Engineer: The target is a PIN family toxin component of a toxin-antitoxin system from Derxia, possibly a single domain of it: MSAAPPRLVLDTNVWLDLFVFADARCAAIAAALAEGRVQVPISRRCLDELRAVVDYPKWDGLIADRPAVVARVAAATELVEVAPDPSLPRCRDRDDQKFIELAVASGARWLVSKDKAVLKLARRLRQRGCEVLRPEQWPGTDGPPA

The starting design is a 78-residue minibinder: MTERQKLVKRLQEIRDRGSRRLREYAEKFKESGDASHVEDMERYLEELKEELKDSPEGKIVAIFLTFDASVALRKALR

Predicted starting complex, target first:
Amino acid sequence: MSAAPPRLVLDTNVWLDLFVFADARCAAIAAALAEGRVQVPISRRCLDELRAVVDYPKWDGLIADRPAVVARVAAATELVEVAPDPSLPRCRDRDDQKFIELAVASGARWLVSKDKAVLKLARRLRQRGCEVLRPEQWPGTDGPPA
Amino acid sequence: MTERQKLVKRLQEIRDRGSRRLREYAEKFKESGDASHVEDMERYLEELKEELKDSPEGKIVAIFLTFDASVALRKALR
């Protein structure tokens, strides 16, 4: 198949589940990333949030090498420019609006999140061609057709 | 410390040590042009996978160590 891999956007907590906690619920996502079966766009704002989050004191003793987490995410992703879009559904958690903007601007087939405020937008984002899912619900690139 | 926290910490130690060692093999290959360093890298990666095979979390770490090795080698090849 000559088409580019479909696009997947992950929120910050899902990146931590993958690269810090090795959470088994993310196993299908981990395999797809490592095998190049998806493209993973990230915006500067989303990458900056990751940098801030990995430095939180609550990770003392759980994240030994915080810059390495950021480096792994940067290596697994493609940096994209994202402009504000006032036509987008609004997330009640204003800090999560950046993931909605990223997912729509990049043409992502999926936005994977554990955040209830993001998940509540699933119907509206589906109308824009983007499925919003929890990590364990991600069907893989060969999953059921839309 | 919970049993899950102990597992996470042990897996992070394996991953960080493994990733560092894999990068060292790639750097030796870049410096020398000697493909035996890539062969050593691959052998070491298989040892890490064997160490990690007995849990779902360990298998995820092995996937990312394989990715780390690929990135390091691509960087060495420019």

Where does it sit?

Analyst: Binder helices 1 and 3 lie against a largely nonpolar target surface: L18 through A34, the loop around L62, and the helix bearing R72. Every structure and outcome here is computed, with no experimental confirmation. Each mutant is compared with the reference, the best design so far.

Engineer: I only have budget for mutants that improve binding. Binder I63, in helix 3, rests against target A31. Does I63S qualify?

Analyst: It doesn't; predicted binding goes down. Serine touches target A30 instead. Binder I60 also reaches A30, and binder R4 gains a hydrogen bond to the target's F21 backbone, but a small polar group probably covers these alanines less well.

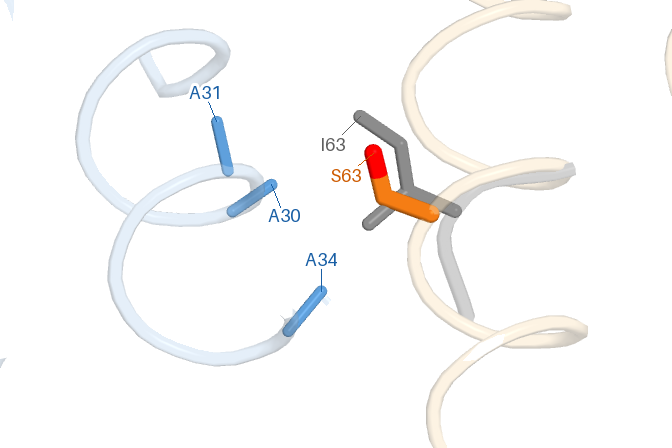
I63S beside target A30, A31 and A34, with the old side chain in gray, the new one in orange and target residues in blue. Dashes in these pictures mark polar contacts in a single prediction; the discussion ignores those that don't recur across predictions.

Engineer: Binder Q12, in helix 1, hydrogen-bonds to the backbone of target V20 and L62. Imagine a version differing only by Q12V. How would its affinity compare?

Analyst: Predicted affinity is lower than the reference's. The mutant has no reliable placement, but valine's side chain cannot form hydrogen bonds, which may explain the loss.

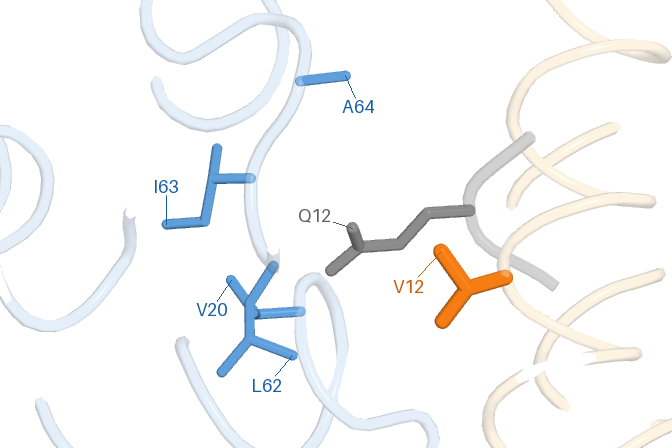
Q12V with target V20, L62, I63 and A64.

Engineer: In helix 3, binder I60 lies across target A22, D23, A24 and A27. Would I60V make binding worse or better?

Analyst: Worse, in the prediction. Valine retains only A22 and A27, and binder Q12 loses its bond to target V20. Isoleucine's extra carbon seems to help span this patch.

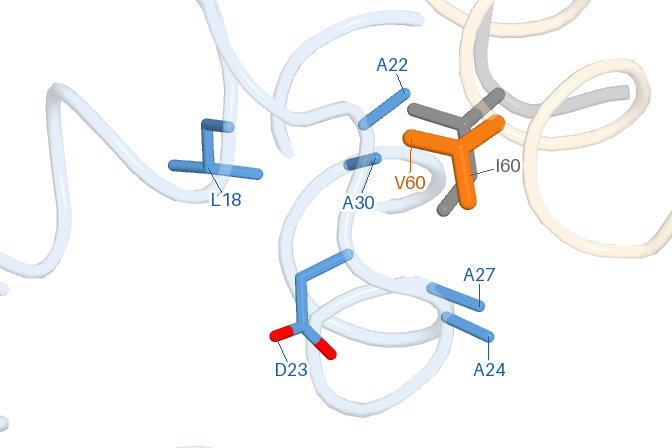
I60V with target A22, D23, A24 and A27.

Engineer: Binder D68, also in helix 3, forms a salt bridge with target R72. D68N: keep or toss?

Analyst: Toss; modelled binding worsens. The docking is too uncertain to read contacts from. Asparagine has aspartate's size without its charge, so losing the attraction to R72 is a plausible cause.

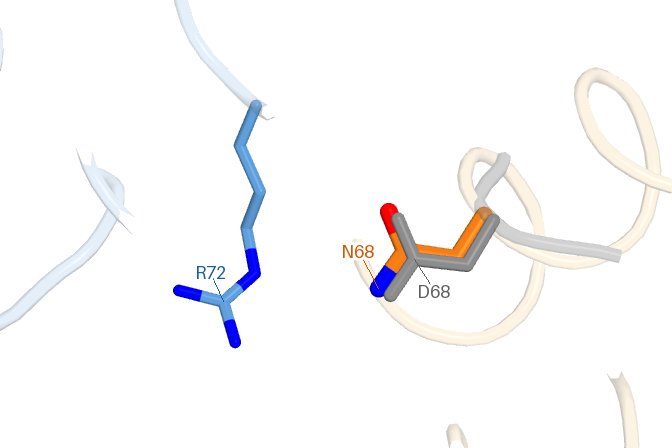
D68N with target R72.

Engineer: Its neighbor, binder F67, nestles against target A34, A75 and A76. Does F67H compromise binding?

Analyst: No, it's a large predicted improvement, and this mutant becomes the reference. Histidine gives up A75 and A76 but stays against A34 and hydrogen-bonds to its backbone. A ring with polar nitrogens may suit that spot better than a purely hydrocarbon one.

Helix 1 contacts shift too, and may contribute. Binder V8 reaches target L62 and binder K9 bonds to the target's G61 backbone, while binder Q12 loses its bond to target V20 and binder D16 its salt bridge with target R72.

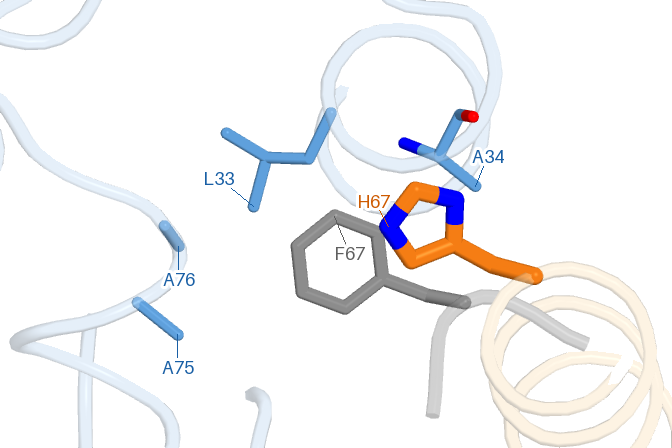
F67H with target A34, A75 and A76.

Engineer: With H67 in place, binder D68 still pairs with target R72. Does D68I qualify for my budget?

Analyst: It doesn't; predicted binding drops sharply, with no dependable binding position. Both this and asparagine remove the negative charge, and isoleucine would also offer R72 no polar partner.

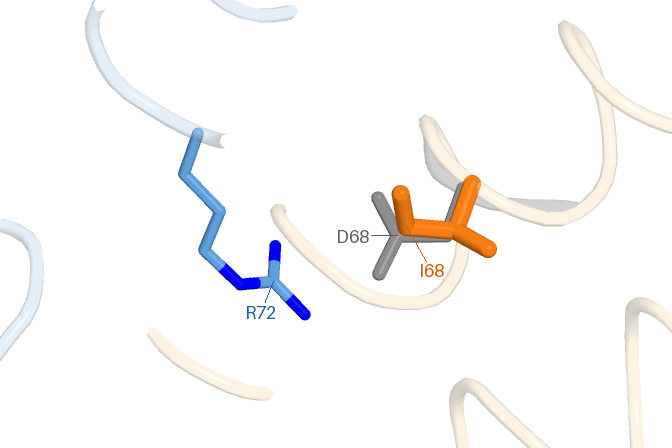
D68I, laid onto the earlier design's pose, with target R72.

Engineer: Binder K9, in helix 1, has that hydrogen bond to target G61. How would affinity compare with K9L?

Analyst: It's predicted to be higher, so the reference now carries F67H+K9L. Leucine lies against target G61 and L62, and this nonpolar contact apparently outweighs the lost bond.

Elsewhere, binder V8 trades target L62 for V20, and binder R15 loses a hydrogen bond to the target's F19 backbone. Target R72 swaps its salt bridge from binder D68 to binder D16.

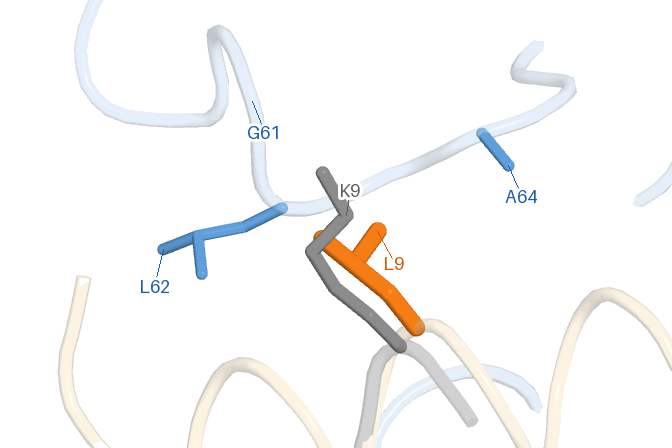
K9L with target G61, L62 and A64.

Engineer: Binder F64, in helix 3, sits against target L18, F19 and A30. Would F64L be worse or better?

Analyst: Neither, as modelled, so F64 stays. Leucine holds L18 and F19, while binder I63 picks up A30. Binder H67 loses its hydrogen bond but gains target L33 and A76, and binder V8 leaves target V20. A sizeable hydrophobic side chain seems sufficient, even without a ring.

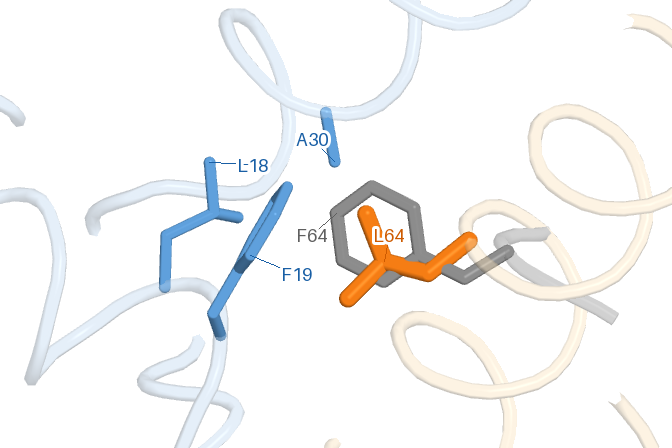
F64L with target L18, F19 and A30.

Engineer: In helix 1, binder R15 leans on target R72, putting like charges close together. R15Q: keep or toss?

Analyst: Either. Predicted binding is about the same, and the reference keeps R15. Glutamine still touches R72 and binder D68 regains its salt bridge, while binder V8 loses target V20. The repulsion may cost little, or these changes may cancel.

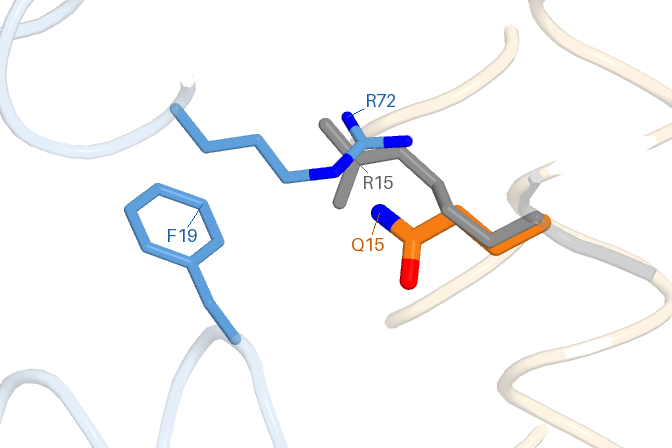
R15Q with target F19 and R72.

Engineer: Binder Q5, early in helix 1, touches target L62. Does Q5H compromise binding?

Analyst: No, it roughly matches the reference in the prediction, so Q5 remains. Histidine touches L62 too, suggesting either side chain can supply this contact.

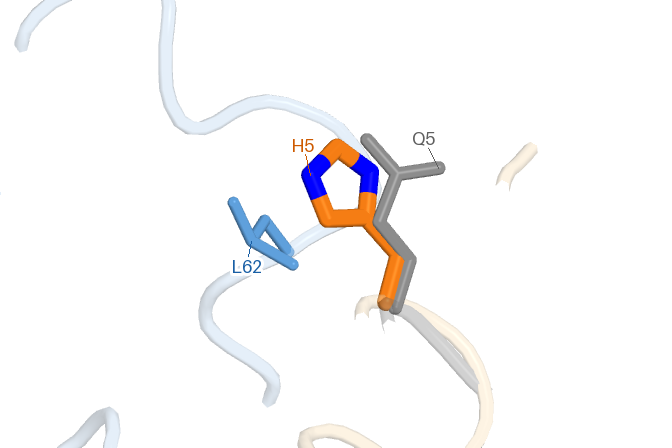
Q5H with target L62.

Engineer: Binder Q12 now hydrogen-bonds to the backbone of target L62 and A64, and rests on A64. Does Q12E earn a place in the budget?

Analyst: It doesn't; computed binding falls steeply. Glutamate still rests on A64 and bonds to the A64 and D65 backbone, and binder R15 gains contact with target F19. But the L62 bond is gone. Glutamine can both donate and accept hydrogen bonds, whereas charged glutamate only accepts, and its charge near acidic D65 is probably unfavorable.

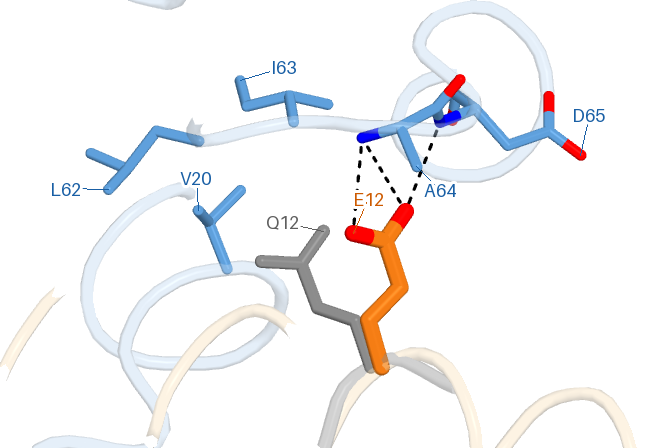
Q12E with target L62, A64 and D65.

Engineer: Back to binder F64, on target L18, F19 and A30. How would a version with F64A compare?

Analyst: Its expected affinity is far lower. Alanine makes no lasting contact with the target. Binder H67 loses its hydrogen bond and binder V8 leaves target V20, though D68 regains its salt bridge. Leucine incurs those same two losses without a predicted penalty, so missing hydrophobic bulk is the likelier cause.

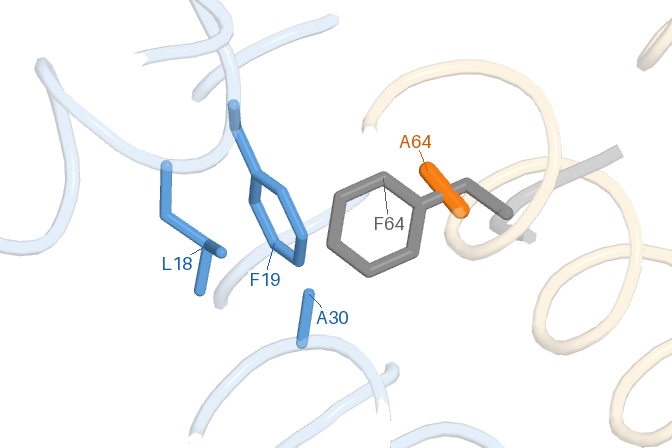
F64A with target L18, F19 and A30.

Engineer: Binder I60 now covers target A22, A24 and A27. Is I60P worse or better?

Analyst: Much worse, by prediction, and the complex has no clear arrangement. Like valine, proline offers less reach. It also lacks the backbone NH that helical hydrogen bonding needs, so it may distort helix 3.

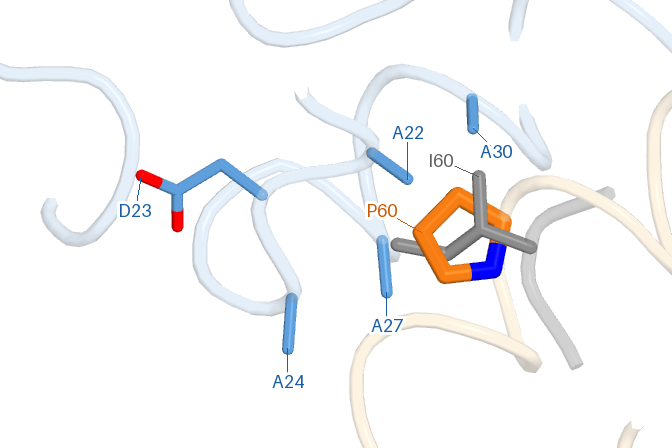
I60P with target A22, A24 and A27.

Engineer: Binder L9 lies against target G61 and L62. L9E: keep or toss?

Analyst: Toss; predicted binding worsens greatly. Glutamate only grazes G61. Binder V8 loses target V20, and binder D16 moves away from target D65 and loses R72. Salt bridges from binder R4 and D68, to target D23 and R72 respectively, don't compensate. Leucine outperforms both charged residues here, suggesting this spot favors nonpolar packing.

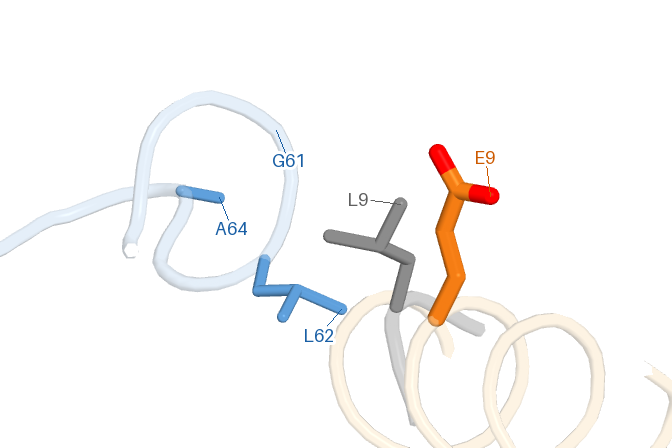
L9E with target G61, L62 and A64.

Engineer: Binder V61, in helix 3, just brushes target A22. Does V61E compromise binding?

Analyst: Yes, severely, in the prediction. Glutamate makes fuller contact with A22, while binder D16 loses its salt bridge with target R72. Placing a charge against a nonpolar residue may be costly, but the contacts don't clearly explain so large a drop.

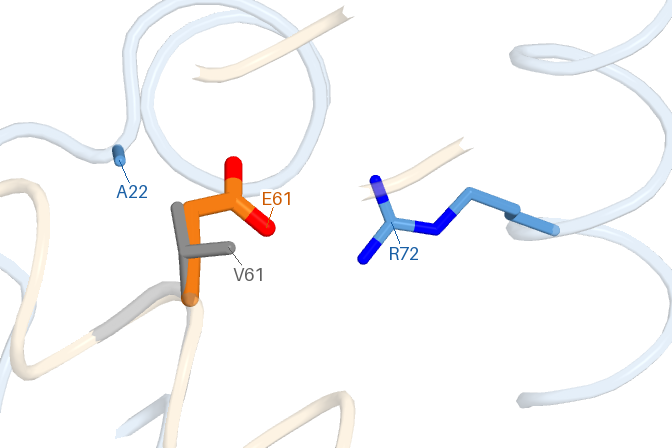
V61E with target A22 and R72.

Engineer: Take binder Q12 again, bonded to the backbone of target L62 and A64. Does Q12K qualify?

Analyst: It doesn't; modelled binding goes down a long way, and no placement is trustworthy. Lysine can donate hydrogen bonds but cannot accept them. Together with valine and glutamate, this points to a need for glutamine's neutral amide, which does both.

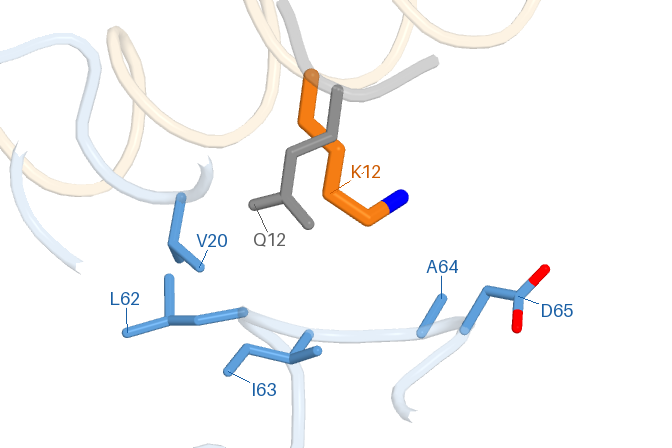
Q12K with target V20, L62, A64 and D65.

Engineer: Binder E57, in helix 3, touches target A22. Imagine changing only E57I. How would affinity compare?

Analyst: It's predicted to be far lower than the reference's, with the binder's position unresolved. That lone contact doesn't explain it. Glutamate may help stabilize the start of the helix, though that is conjecture.

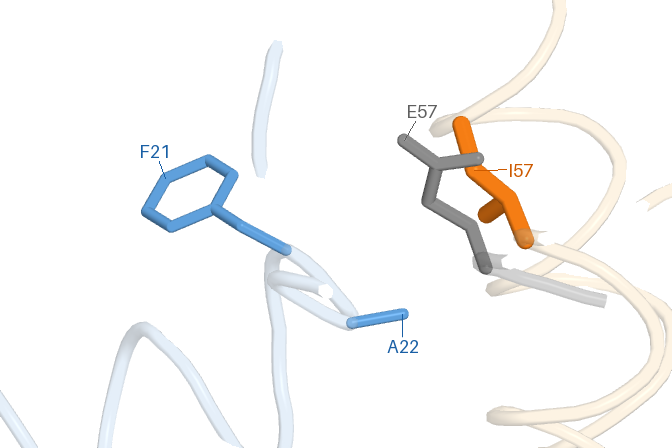
E57I with target F21 and A22.

Engineer: Binder R15 still sits against target R72. Would R15P be worse or better?

Analyst: Far worse, as computed, with no convincing bound arrangement. Since glutamine is tolerated, losing the charge is an unlikely cause. Proline probably disrupts helix 1, right between Q12 and D16.

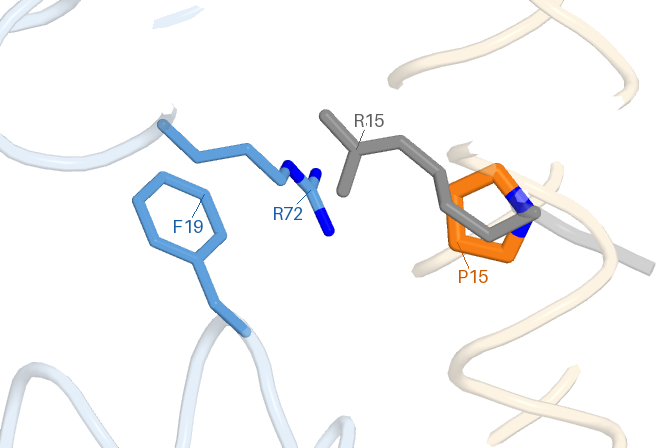
R15P with target F19 and R72.

Engineer: Which design comes out best overall?

Analyst: F67H+K9L, predicted to bind far better than the start, with a confidently modelled interface: MTERQKLVLRLQEIRDRGSRRLREYAEKFKESGDASHVEDMERYLEELKEELKDSPEGKIVAIFLTHDASVALRKALR

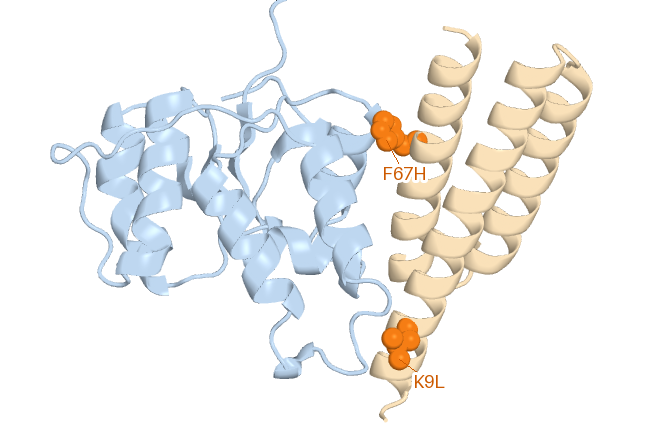
The whole final complex, with the target in pale blue, the binder in pale orange and side chains that differ from the start as orange spheres.

Engineer: So what does this target want from a binder?

Analyst: The predictions favor nonpolar packing combined with hydrogen bonds to the target's backbone. On binder helix 1, that means leucine at 9 against target G61 and L62, and glutamine at 12 bonding to target L62 and A64. Binder position 5 tolerates glutamine or histidine, and 15 arginine or glutamine.

On helix 3, they favor isoleucine at 60 across target A22, A24 and A27, phenylalanine or leucine at 64 against target L18 and F19, and histidine at 67 for the target's A34 backbone. Aspartate is favored at binder 68, near target R72, although binder D16 makes that salt bridge in the final design and D68 is not varied after the swap. Binder E57, V61 and I63 each outperform the one alternative tried.

The predictions argue against charge at binder 9, 12 or 61, valine at 12 or 60, alanine at 64, and proline in either contacting helix.